# Side-chain edits to a nanobody designed against uracil-DNA glycosylase

The target was a uracil-DNA glycosylase from Rhodobacterales, an enzyme that removes uracil from DNA.

Target sequence: MTDDIASLREAIRACRICADRFAATRTRHAPRPVPWFDAGARILVCGQAPGLRVHEAGKPFHDRSGDRLRDWMGIGPETFYDTTRVAVVPTAFCFPGYDAKGSDLPPPPICWETWHHRVLDALGAAPLRILIGGYAFRRHLGDARPVREVVADWERLAPGTFVLPHPSWRNTAFLRRNPFVEAELVPALRTAVAAALSGGR

The site combined loops, including target residues 101–106 and 166–171, with helices bearing V147, R148, F174 and R177. The binder was a 117-residue nanobody, numbered sequentially rather than by an antibody scheme.

Starting design: QVQLVESGGGLVQSGDSLRLSCTASGRTSSIEVMGWYRQAPGKRRELVADITTLGETEYADSVKGRFTISRDNTKDTVYLQMNSLKPEDTAVYYCNAYVLDTEIDYWGKGTQVTVSS

A model of the two together, with the target as the first chain:
């Protein structure tokens, strides 16, 4: 019934469904899925899709955005990258590419439709779920409101689920204008992360 | 879903002014930040100025006091008034629009600004 997690992870790594789609983008790249999860994870981190740097490294959040996310969570890289503690499951496992002008393409819906239900079933319920950005909000919550409205409503879902704006440097002005994120949401998130990890031995 | 069209670039002399404009079309209601980046030959693309839907601005230190960004939300257009231009301002200037809801940056094709001494 539920897939074996190791077999599922390897099937995702081997996925070539989007090969023609990616070959037609400006980057003309091959699929390089980044599945980063294992059984027993206490924290589920759900973002949008790998960027180019993540695609090249094969390691999620291996960038400045990841540094900010880990700081918000109050953990270091050793803990974040430990798949027995933290699972990273974006709405698409592959870097989608760039259009002709260099703009990011959205996560392909086929990736979600093919893999996501199976992955979530195999992982089971984690005590803490961290959703990052509008694609994750729509997929996991069915919430299509603007990101600023969903994030402003964060207390309704805490402490089991946290909703975050993307930790990109591009959101620094947004964070400045919405100080409750760093003053209220982030401290609550740090507490929830510590609790999830201490209970999950 | 967002297209950006820049205009206003050109060749000018040191001390001159130029005004760049960039008009967004498509699904523009989700744009949180519009701005201008520039890239000189052999250098990385750098922020020049950006502006939010509420009129909040940021400027690179190198252009403060000389450049002014403004935005007309009714026309989905951003402007960069560039005064007291220097040869160091020579670059391709790219319009950028950041969509908060999808976290996608959209880019224009760029417009060349060349400042001769």
């Amino acid at each position: 019934m539920t897939d074996d997690i190791a077999s599922l992870r390897e099937a995702i790594r081997a996925c070539r469904i989007c090969a023609d789609r990616f070959a037609a983008t400006r980057t003309r790249h091959a699929p390089r899925p980044v599945p980063w999860f294992d059984a027993g994870a206490r924290i589920l981190v759900c973002g949008q899709a790998p960027g180019l740097r993540v695609h090249e490294a094969g390691k999620p959040f291996h960038d400045r955005s990841g540094d900010r996310l880990r700081d918000w969570m109050g953990i270091g890289p050793e803990t974040f990258y430990d798949t027995t503690r933290v699972a990273v499951v974006p709405t698409a496992f592959c870097f989608p590419g760039y259009d002709a002008k260099g703009s990011d393409l959205p996560p392909p819906p086929i990736c979600w439709e093919t893999w996501h239900h199976r992955v979530l079933d195999a992982l089971g319920a984690a005590p803490l779920r961290i959703l990052i950005g509008g694609y994750a909000f729509r997929r996991h919550l069915g919430d299509a409101r603007p990101v600023r409205e969903v994030v402003a409503d964060w207390e309704r879902l805490a402490p089991g689920t946290f909703v975050l704006p993307h930790p990109s440097w591009r959101n620094t002005a947004f964070l400045r204008r919405n100080p409750f994120v760093e003053a209220e949401l982030v401290p609550a998130l740090r507490t929830a992360v510590a609790a999830a990890l201490s209970g999950g031995r | 879903q967002v297209q950006l069209v820049e205009s206003g670039g050109g060749l000018v002399q040191s001390g001159d002014s130029l005004r760049l404009s960039c008009t967004a079309s498509g699904r523009t209601s989700s744009i949180e930040v519009m701005g201008w980046y520039r890239q000189a030959p052999g250098k990385r693309r750098e922020l020049v100025a950006d502006i939010t839907t509420l009129g909040e601005t940021e400027y690179a230190d190198s252009v403060k006091g000389r450049f002014t960004i403004s935005r007309d939300n009714t026309k989905d257009t951003v402007y960069l008034q560039m005064n007291s231009l220097k040869p160091e301002d020579t670059a391709v200037y790219y319009c950028n629009a950041y969509v908060l809801d999808t976290e996608i940056d959209y880019w224009g094709k760029g417009t060349q600004v060349t400042v001769s001494s």

All structures were predicted, and every binding outcome was computed from them rather than measured. Each mutant was compared with the template, meaning the best design at that point.

## Y98E

The CDR3 edit Y98E was computed to be unfavorable. Binder Y98 had rested against target R170 and N171 and hydrogen-bonded to N171, whereas the mutant could not be placed reliably. Glutamate offered a charge complementary to R170, but probably lacked the ring's surface and reach.

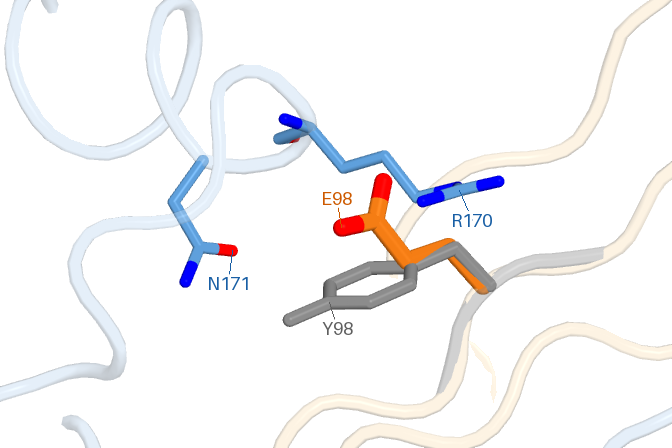
Y98E overlaid on the template's pose, with the old side chain in gray, the new one in orange and target R170 and N171 in blue. Dashes in these pictures mark polar contacts in a single prediction; the text goes by what most predictions agree on, which may be fewer bonds.

## Y98F

The Y98F mutant was less likely to bind, by the model. Phenylalanine kept the ring and removed only the hydroxyl, yet the pose became uncertain. Together with Y98E, this suggested that the hydrogen bond to target N171 needed a polar group at tyrosine's reach.

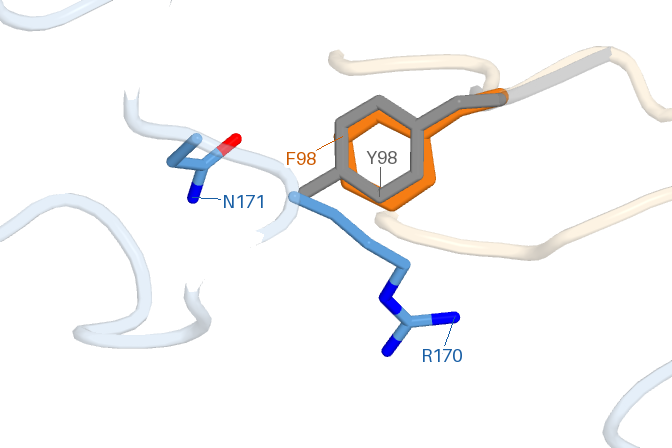
Y98F with target R170 and N171.

## D101N

For D101N, in CDR3, the predicted effect was negative. Binder D101 had contacted target P146 and hydrogen-bonded to the backbone of V147. Asparagine is similar in shape but neutral, and it gave no dependable pose, perhaps because an amide accepts hydrogen bonds more weakly than a carboxylate.

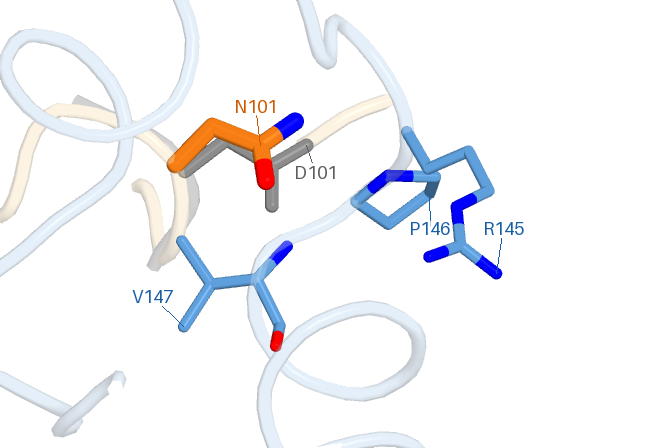
D101N overlaid on the template's pose, with target R145, P146 and V147.

## D105P

D105P was predicted to be harmful. In CDR3, binder D105 had formed a salt bridge with target R170 and used its backbone to hydrogen-bond to S103. Proline removes both the charge and the backbone NH, and restricts the loop. Any of these could have left the complex unresolved.

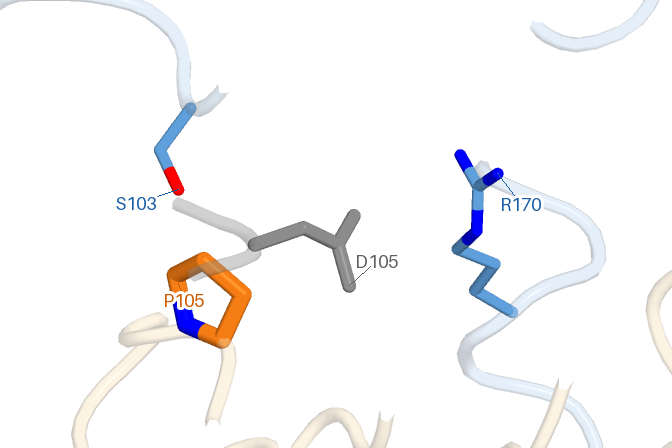
D105P with target S103 and R170.

## D101A

D101A was computed to be unfavorable. An alanine side chain cannot hydrogen-bond to the backbone of target V147, and no reliable arrangement emerged. A small nonpolar group beside target P146 was apparently insufficient.

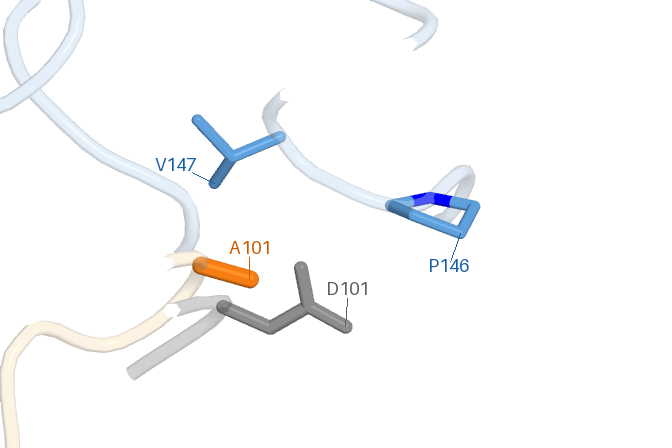
D101A overlaid on the template's pose, with target P146 and V147.

## E32Q

The predicted effect of E32Q, in CDR1, was negative. Binder E32 had formed a salt bridge with target R177. Glutamine preserved the length but not the charge, and the mutant's placement was doubtful, consistent with this arginine-rich patch preferring an acid.

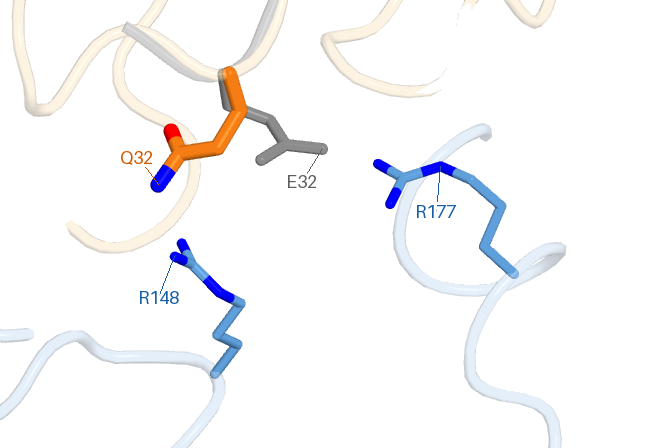
E32Q overlaid on the template's pose, with target R148 and R177.

## D101Q

By the model, D101Q made binding less likely. Glutamine remained polar, but was neutral and one carbon longer than the aspartate that had met the backbone of target V147. With no trustworthy pose, a hydrogen-bonding side chain alone again seemed inadequate.

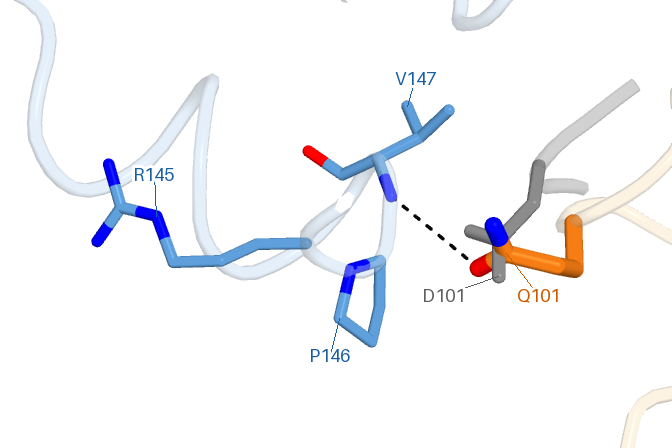
D101Q with target R145, P146 and V147.

## D101M

D101M was predicted to be harmful. Methionine could in principle have covered target P146 and V147, but the model did not settle on a complex. Added hydrophobic surface probably could not replace the aspartate's hydrogen bond.

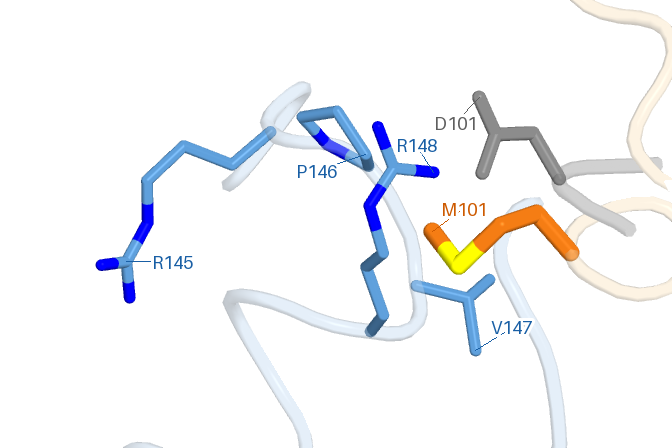
D101M overlaid on the template's pose, with target R145, P146, V147 and R148.

## Y106N

The CDR3 edit Y106N had a negative predicted effect. Binder Y106 had only grazed target S103, so its contacts did not explain why the mutant lacked a reliable pose. The ring may have supported the loop itself.

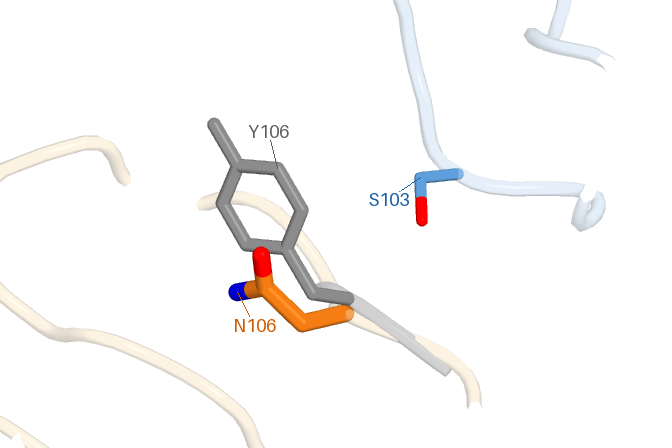
Y106N with target S103.

## E103T

E103T, in CDR3, was computed to be favorable. Binder E103 had lain against target H166. Threonine retained that contact and added a hydrogen bond to target Q48, while binder N96 gained one to target R170. A short, neutral, polar side chain may have let the loop seat more closely. This mutant became the template.

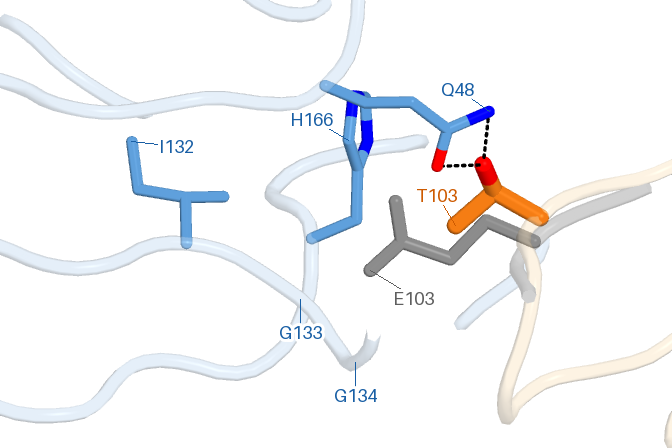
E103T with target Q48, I132, G133, G134 and H166.

## D101R

D101R was predicted to be very harmful. In the new template, binder D101 touched target P146 and V147, hydrogen-bonded to the V147 backbone and made a backbone-to-backbone bond with G134. Arginine left the pose undetermined. It is long, donates rather than accepts hydrogen bonds, and may have been repelled by target R145 and R148. Like the other replacements here, it pointed to a need for a short carboxylate.

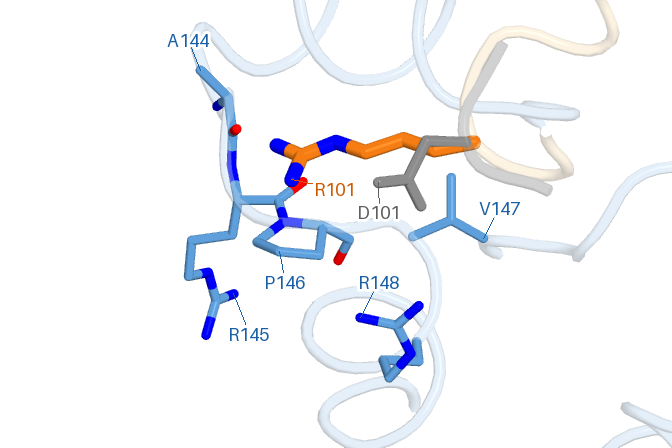
D101R overlaid on the template's pose, with target A144, R145, P146, V147 and R148.

## L100T

With L100T, in CDR3, binding was far less likely, by the model. Binder L100 had nestled against target N171 and F174, but the mutant could not be positioned with confidence. Threonine is shorter and more polar, and presumably left the F174 ring poorly covered.

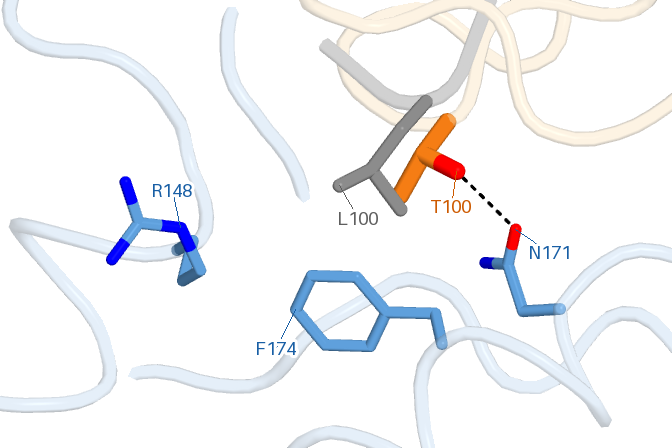
L100T with target R148, N171 and F174.

## I104L

The predicted effect of I104L, in CDR3, was strongly positive. Binder I104 had contacted target D104, and leucine kept that contact while also reaching target P106. The two side chains are isomers, so the gain probably came from shape: branching one carbon farther out may have brought a methyl group against the proline ring. The edit joined E103T in the template.

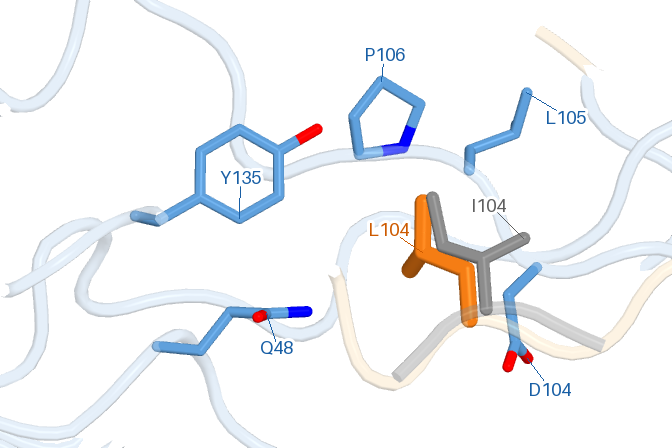
I104L with target Q48, D104, L105, P106 and Y135.

## Y106N, repeated

On the template carrying E103T and I104L, Y106N was computed to be strongly unfavorable. Binder Y106 now sat against target S103, which asparagine hardly reached. Lost packing may have contributed, but the edit had also fared poorly when this contact was marginal, so a role in shaping CDR3 remained plausible.

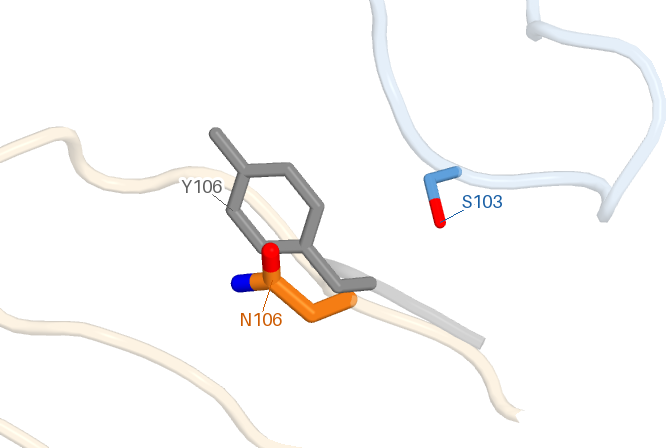
Y106N with target S103.

## L54Y

L54Y, in CDR2, was predicted to be helpful. Binder L54 had leaned on target R177, and tyrosine kept that contact while adding a hydrogen bond to target R148. Binder E32 switched its salt bridge from R177 to R148 and lost a hydrogen bond to the target F174 backbone, and binder T52 lost contact with target A173. A ring with a polar tip seemed suited to spanning the two arginines, although the rearrangement may also have contributed. The edit was kept.

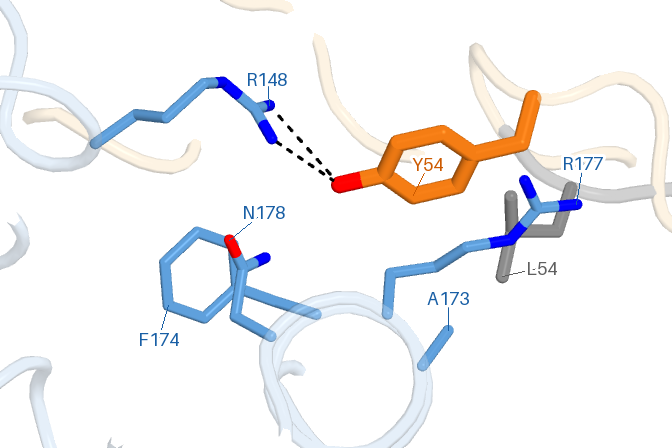
L54Y with target R148, A173, F174, R177 and N178.

## The resulting design

The best design carried L54Y, E103T and I104L. It had a confidently modelled interface and was far more likely to bind than the starting design, by the model.

Final sequence: QVQLVESGGGLVQSGDSLRLSCTASGRTSSIEVMGWYRQAPGKRRELVADITTYGETEYADSVKGRFTISRDNTKDTVYLQMNSLKPEDTAVYYCNAYVLDTTLDYWGKGTQVTVSS

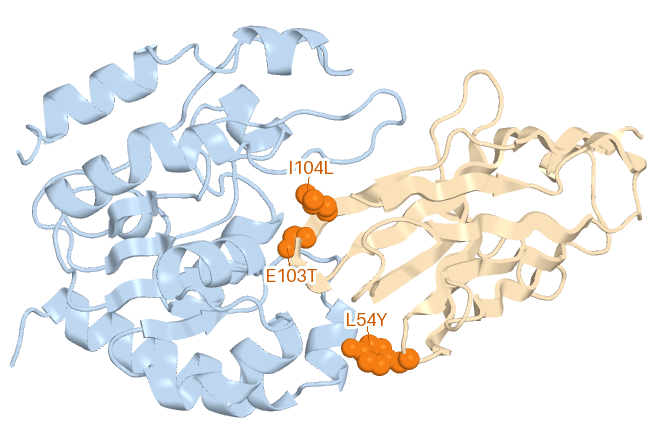
The final complex, with the target in pale blue, the binder in pale orange and the side chains that differ from the start as orange spheres.

## What the predictions favor at this site

CDR3 carried most of the modelled interface. The predictions favored tyrosine at binder position 98 against target R170 and N171, leucine at 100 against target F174, and aspartate at 101 for the target V147 backbone. They preferred threonine to glutamate at 103, beside target H166, although its bond to Q48 was absent from the final model. They also favored leucine at 104 to reach target P106, aspartate at 105 opposite target R170, and tyrosine at 106 beside target S103.

Outside CDR3, target R148 and R177 were best matched by an acid at binder position 32 and tyrosine at 54. Binder E56 also paired with R177 in the final model, but was never edited.

The predictions argued against neutralizing binder E32, replacing D101 with a neutral or basic residue, putting proline at 105, removing the Y98 hydroxyl, or exchanging L100 or Y106 for a small polar residue. Three like-charge pairs remained, with untested costs: binder R27 near target R138, binder R45 near target R26, and binder D105 near target D104.